# Designing a nanobody against an HxlR-type helix-turn-helix protein

An arginine on a β-strand, close to a tyrosine and a proline-rich loop, marked the site examined here. The target was a bacterial HTH hxlR-type domain-containing protein, and the binder was a 113-residue nanobody (VHH). All structures were predicted, and every verdict on binding was computed from their interfaces rather than measured.

Target sequence: MARTAAVTECPMDWVLRILMGPWTTYILWVLLRSGPSRFGEIKRQVPGISAKVLTERLRMLESTGIVDRRYEATIPPRVTYSLTRRGEELRLVLNQLNELARQWRAADGKAVPAKEDEVRIAPPPAGGSAPAPMHAAEPAE

Starting nanobody: QVQLQESGGGLVQPGGSLRLSCAASGTDISDDVLGWYRQAPGKERELVASIFGDGKTKYAESVEGRFTISRDNVKNTLYLQMNSLKPEDTAMYYCRDFDTESWGQGTQVTVSS

Predicted structure:
């Protein structure tokens, strides 16, 4: 049941509503490790996420003040997602969660990648060069 | 899925006008950075107009003064009003959402006497 304005909401409830849902914490982990990223760069680092889900999660994270969306009015325009100061405050929590996950995998006898390999390789920035012909690269195939 | 669907293309005489529409579904485009590209046969796709979240617009030199980009947030739709059309404007026109890196399927514009 939703609480009334006269009852103080538990802080954990609010934070968990943000972090619950598949992918949300993973998206935050990617942004913590990779820094400012374009939509496609995030999507490639979260295997299995659909464009719709990524869009919904990023919009929710923006609306709650955790992710910042910036654009440069270049030709072509560039849109970049990054963590706000509030989002960066999750770093300690997510680092500890990652350390626990690594310990559990090792205890289970599973491979534990080096920390610098835990985030998918970010593609090179799309600086300086003209965009590739989109018709030839269009994912319609 | 996030989808962009263009419409409004067709055959028009030189000097004529067309209004292209790009209806978005699966996402709200009200604050997104959006644009229109075009691709003539044998040429690279080129950006012709952009609209930013603050409402500012930019145009390629070849279309400035003739084309107007706009959006309708109630209809979740991006538009391109094309006036004083020339045969050189003949191309497949695509809408682009730069926030989600999504493309539409394209709509053909043919300017011919």
């Amino acid at each position: 049941m939703a609480r009334t304005a006269a009852v103080t909401e538990c802080p954990m409830d609010w934070v968990l509503r943000i972090l619950m849902g598949p992918w949300t914490t993973y998206i935050l982990w990617v942004l913590l490790r990779s820094g400012p990223s374009r939509f496609g760069e995030i999507k490639r680092q979260v295997p299995g996420i659909s464009a719709k889900v990524l869009t919904e999660r990023l919009r929710m994270l923006e609306s709650t003040g955790i992710v910042d969306r910036r654009y440069e009015a270049t030709i072509p325009p560039r849109v970049t997602y990054s963590l706000t100061r509030r989002g960066e405050e999750l770093r300690l929590v997510l680092n500890q969660l990652n350390e626990l996950a690594r310990q559990w995998r090792a205890a289970d006898g599973k491979a534990v990648p080096a920390k610098e390999d835990e985030v998918r390789i970010a593609p090179p920035p799309a600086g300086g060069s003209a965009p590739a012909p989109m018709h030839a690269a269009e994912p319609a195939e | 899925q996030v989808q962009l669907q263009e419409s409004g293309g067709g055959l028009v005489q030189p000097g004529g006008s067309l209004r292209l529409s790009c209806a978005a579904s699966g996402t709200d485009i009200s604050d997104d950075v959006l644009g229109w590209y075009r691709q003539a046969p044998g040429k690279e796709r080129e950006l012709v107009a952009s609209i930013f979240g603050d409402g500012k617009t930019k145009y390629a030199e070849s279309v400035e003064g003739r084309f107007t980009i706009s959006r309708d947030n109630v209809k979740n739709t991006l538009y391109l009003q094309m006036n004083s059309l020339k045969p050189e404007d003949t191309a497949m026109y695509y809408c682009r959402d730069f926030d989600t890196e999504s493309w539409g399927q394209g709509t053909q514009v043919t300017v011919s006497s």

Numbering runs sequentially along each chain and follows no antibody scheme. The target's arginine was R69, which shared the strands with Y71, V79 and Y81. The neighboring loop carried A73, P76 and P77, and helices supplied F39, T55 and R59. In the starting model, the nanobody's CDR1 loop reached from R59 to the strands, CDR2 lay against Y71 and A73, and CDR3 stretched from the prolines to F39. Every replacement below was made in the nanobody, on the best design so far, called the parent.

1. With V33H in CDR1, predicted engagement of the target waned sharply. The parent's valine had nestled against the target's Y71, P77 and V79, a largely nonpolar patch. Histidine is bigger and more polar, so it may have fitted poorly there, but the design could not be placed reliably and its contacts remained unknown. The parent kept V33.

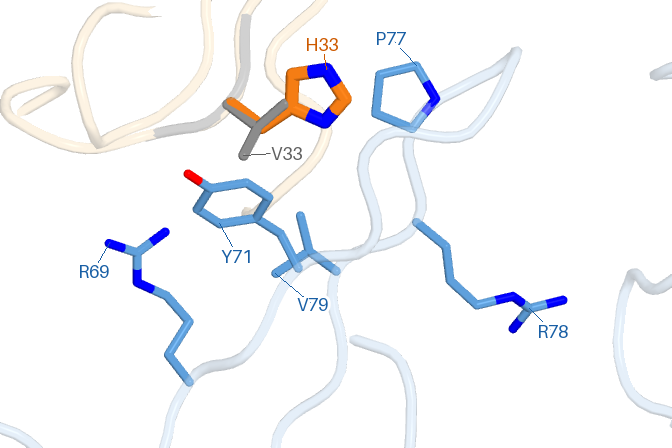
V33H laid onto the parent's pose, with the old side chain in gray, the new one in orange, and target residues including Y71, P77 and V79 in blue. Throughout, dashed lines are the polar contacts of just the one model drawn; the text follows the consensus of the predictions, so the two can differ.

2. F52Y in CDR2, computed against the parent, came out about flat for binding. Tyrosine rested on the target's Y71, A73 and P77 as phenylalanine had, suggesting that the shared ring did the work and the hydroxyl added little. The pose shifted and the nanobody's V2 met the target's A51, with no clear benefit. F52 stayed.

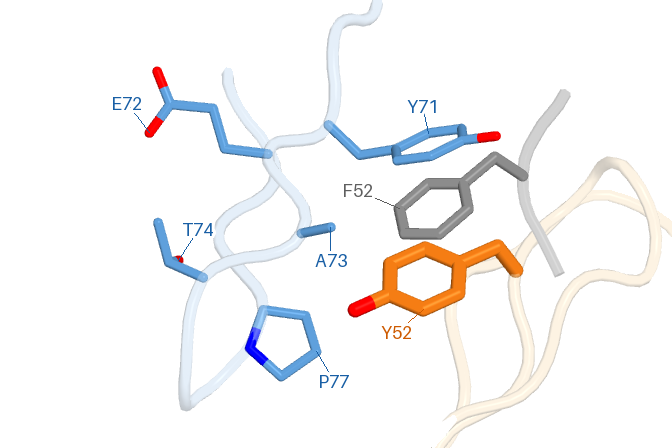
F52Y beside target residues Y71, E72, A73, T74 and P77.

3. The V33A design probably bound far less strongly, according to the prediction. Alanine still touched the target's Y71 but no longer reached P77 or V79, and the nanobody's T27 lost its hydrogen bond to the target's R59. Trimming valine's methyl groups likely left the nonpolar patch underfilled. The replacement was dropped.

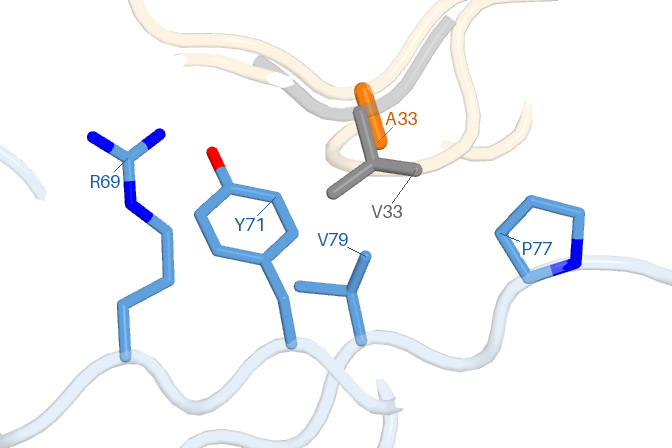
V33A with target residues R69, Y71, P77 and V79.

4. V33L was worth a look, because it severely impaired modelled binding. No dependable pose emerged to compare with valine's packing on the target's Y71, P77 and V79. Leucine is hydrophobic too, but it is longer and branches farther from the backbone. Together with histidine and alanine, it suggested that this spot selected for size and shape as well as nonpolar character. Valine remained.

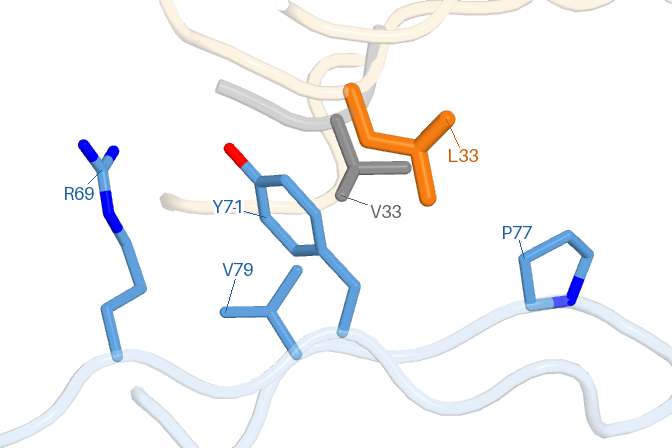
V33L with target residues R69, Y71, P77 and V79.

5. Should the binder carry D31E in CDR1, its affinity was expected to hold roughly steady. Both aspartate and glutamate hydrogen-bonded to the target's R69 through their backbone. Lengthening the side chain preserved that bond and the negative charge, which may explain the indifference. The parent was unchanged.

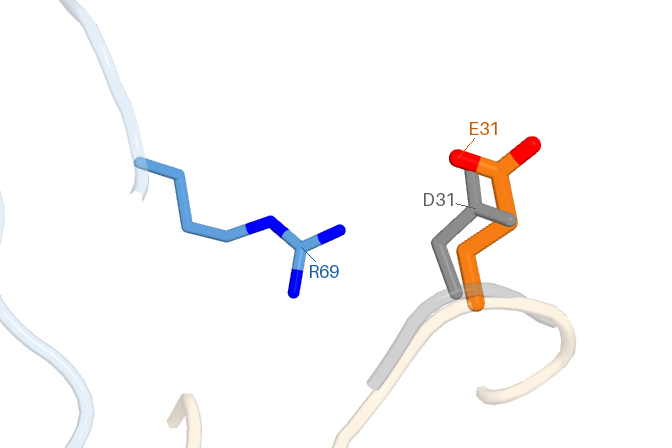
D31E next to the target's R69.

6. With D99M in CDR3, modelled engagement of the target waned. Methionine preserved the packing against the target's R69 and V79 and the backbone hydrogen bond to Y81, but it could not form aspartate's salt bridge with R69. Since the other contacts survived, the missing charge pair was the likeliest cause. D99 was retained.

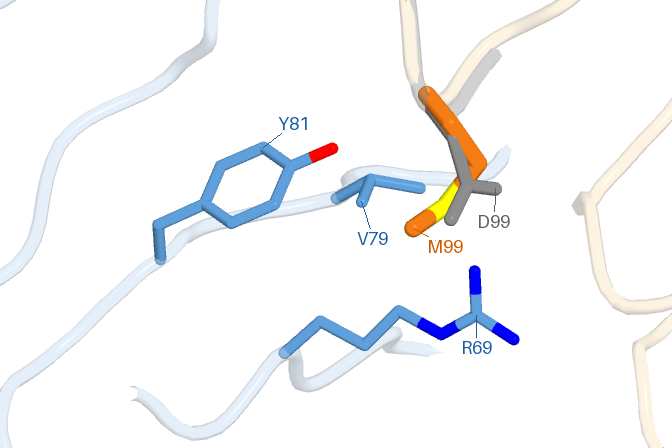
D99M among target residues R69, V79 and Y81.

7. For D99I, the computed comparison with the parent was strongly negative for binding. Aspartate had contacted the target's R69, V79 and Y81, whereas this design had no trustworthy placement. Like methionine, isoleucine lacks the charge to pair with R69. Its branching next to the backbone might also have disturbed the bond to Y81, though this was conjecture. The design was set aside.

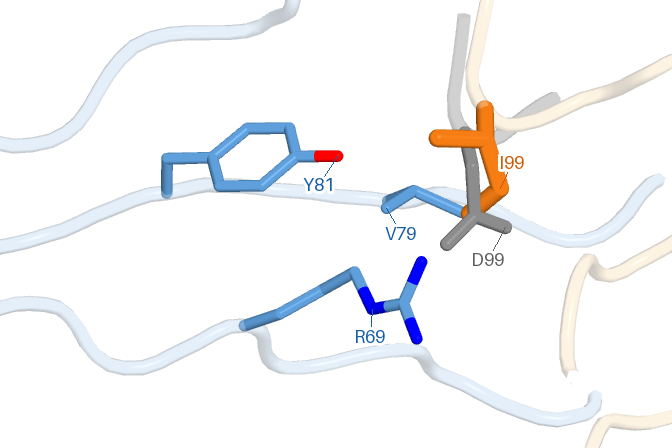
D99I among target residues R69, V79 and Y81.

8. The D28E design, altered in CDR1, probably bound more strongly, going by the model. The residue made a backbone hydrogen bond to the target's R59 both before and after, so the contacts did not explain the gain. A longer acidic side chain might have sat more favorably near the arginine, but no new salt bridge appeared. This design became the parent.

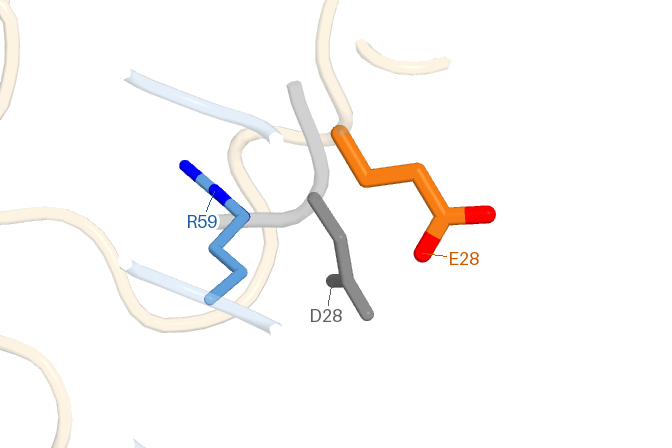
D28E next to the target's R59.

9. D31Y merited a look, as it impaired predicted binding. The backbone hydrogen bond to the target's R69 persisted, leaving no lost contact to blame. Given that glutamate had been tolerated, the bulky ring may have been awkward here, or the charge may have been given up with nothing gained in return. The parent kept D31.

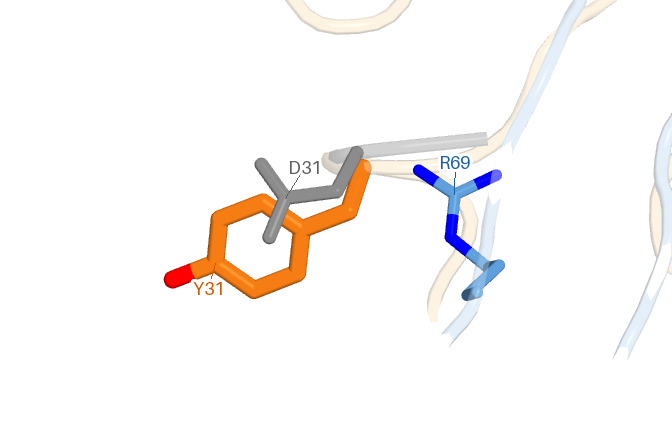
D31Y next to the target's R69.

10. With G53P in CDR2, the binder's affinity was predicted to rise. Glycine had only grazed the target's Y71, whereas proline packed against it, and the pose shifted. Proline offers a nonpolar ring that sits well on aromatic side chains, and it also restricts a loop's flexibility. Either property could have helped. The new parent carried D28E and G53P.

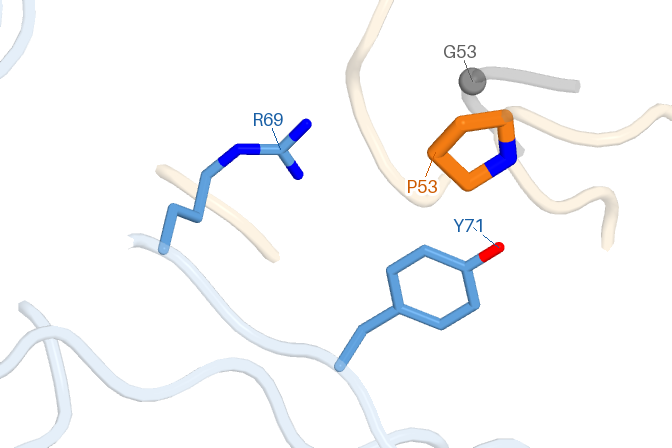
G53P with target residues R69 and Y71.

11. In the F52T design, computed engagement of the target weakened. Threonine held on to the target's Y71 but gave up A73 and P77, and the pose moved. Phenylalanine and tyrosine had both spanned the distance from strand to loop, which the small, polar threonine apparently could not do. F52 was kept.

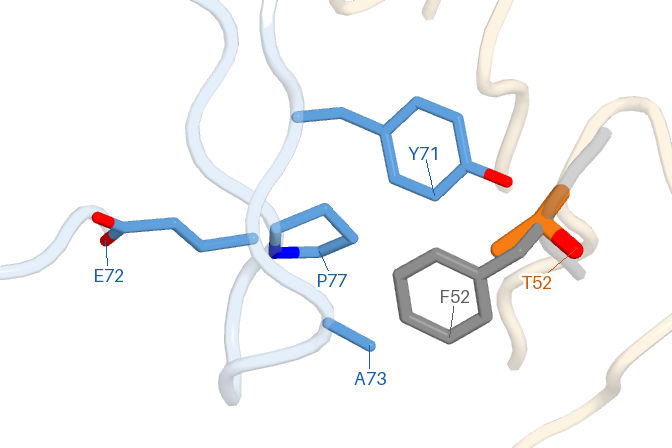
F52T beside target residues Y71, E72, A73 and P77.

12. P53E, computed against the parent, was heavily negative for binding. Glutamate still packed on the target's Y71 and even added a salt bridge with R69, so the contacts alone did not account for the loss. Possible costs included losing proline's rigidity and partly burying a charge beside an aromatic ring. An added salt bridge was thus no guarantee of a better design, and P53 stayed.

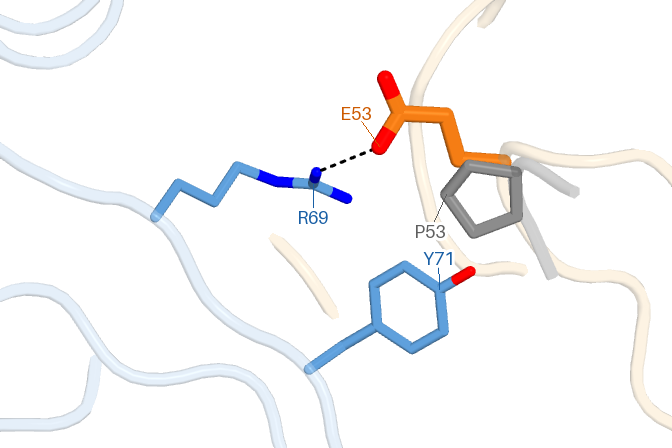
P53E with target residues R69 and Y71.

13. The design combining V33W in CDR1 with T100W in CDR3 probably bound much less strongly, as modelled. W33 kept the target's Y71 and P77, lost V79, and spread onto E72 and A73. W100 kept the target's F39 and T55 and added L58, R59 and Y81. Meanwhile the pose shifted, separating the nanobody's L47 from the target's P76, and its F52 from A73 and P77. The large rings may have pushed established packing apart. Position 33 had already proved sensitive, but neither tryptophan was tried alone, so the blame could not be assigned. Both were discarded.

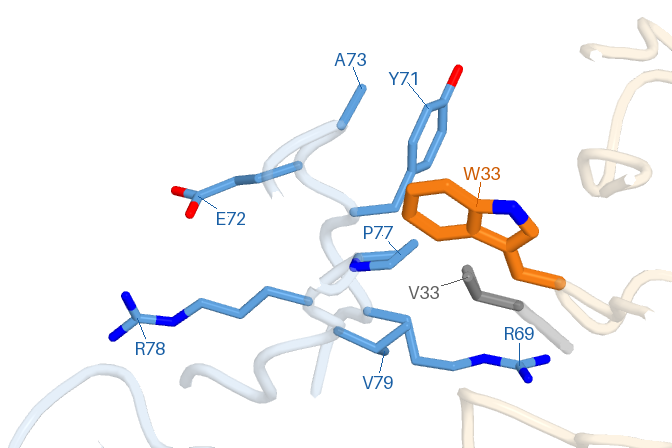
V33W with target residues including Y71, E72, A73, P77 and V79.

14. T100V deserved a look, because it scarcely moved predicted binding. Valine has nearly threonine's shape, with a methyl in place of the hydroxyl, and it lay against the same target residues, F39 and T55. The hydroxyl therefore seemed dispensable. The nanobody's E101 gained packing against the target's R38 without evident advantage, and the parent kept T100.

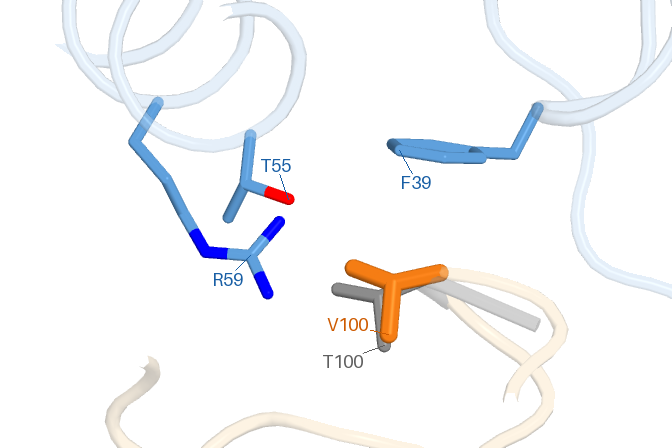
T100V with target residues F39, T55 and R59.

15. Should the binder carry both G26S and D31T in CDR1, its affinity was expected to rise. Position 26 had no consistent contact with the target as either glycine or serine. In this parent D31 only brushed the target's R69, whereas T31 hydrogen-bonded to it. That bond, from a compact polar residue, offered a plausible explanation, but S26 could have influenced the loop's shape, and neither replacement was isolated. Both were carried forward.

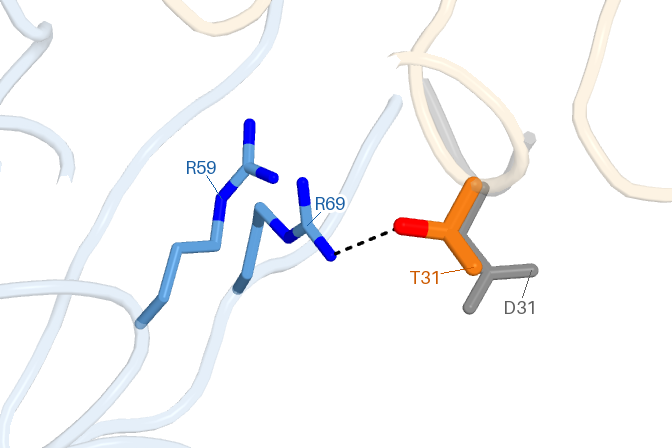
D31T with target residues R59 and R69.

The best design overall combined G26S, D28E, D31T and G53P. It was predicted to bind far better than the starting nanobody, and its interface was modelled with confidence.

Final nanobody: QVQLQESGGGLVQPGGSLRLSCAASSTEISTDVLGWYRQAPGKERELVASIFPDGKTKYAESVEGRFTISRDNVKNTLYLQMNSLKPEDTAMYYCRDFDTESWGQGTQVTVSS

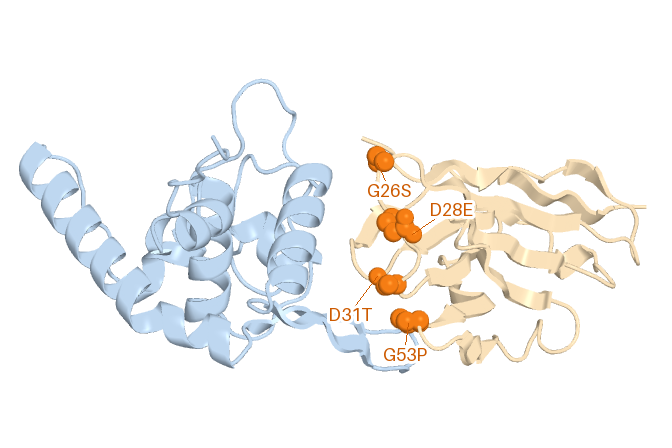
The whole final complex, with the target in pale blue, the nanobody in pale orange, and the side chains that differ from the start as orange spheres.

Against this target, the predictions favored closely fitted packing around the target's Y71, P77 and V79. That meant valine at nanobody position 33, an aromatic ring at 52 and proline at 53. At position 100, facing the target's F39 and T55, threonine and valine served about equally.

Around the target's arginines, the predictions favored acidic or small polar partners. Aspartate at nanobody position 99 paired with R69, glutamate was preferred to aspartate at 28 near R59, and threonine at 31 did well in company with serine at 26. In the final model, the nanobody's D32 also formed salt bridges with R59 and R69, and its E101 with R38, while its L47 and F98 covered the target's prolines. These residues were never varied, so their importance remained untested.

The predictions argued against shrinking or enlarging the nanobody's V33, removing the ring at 52, placing an acid at 53, putting a bulky aromatic at 31, or trading the charge at 99 for a hydrophobic side chain.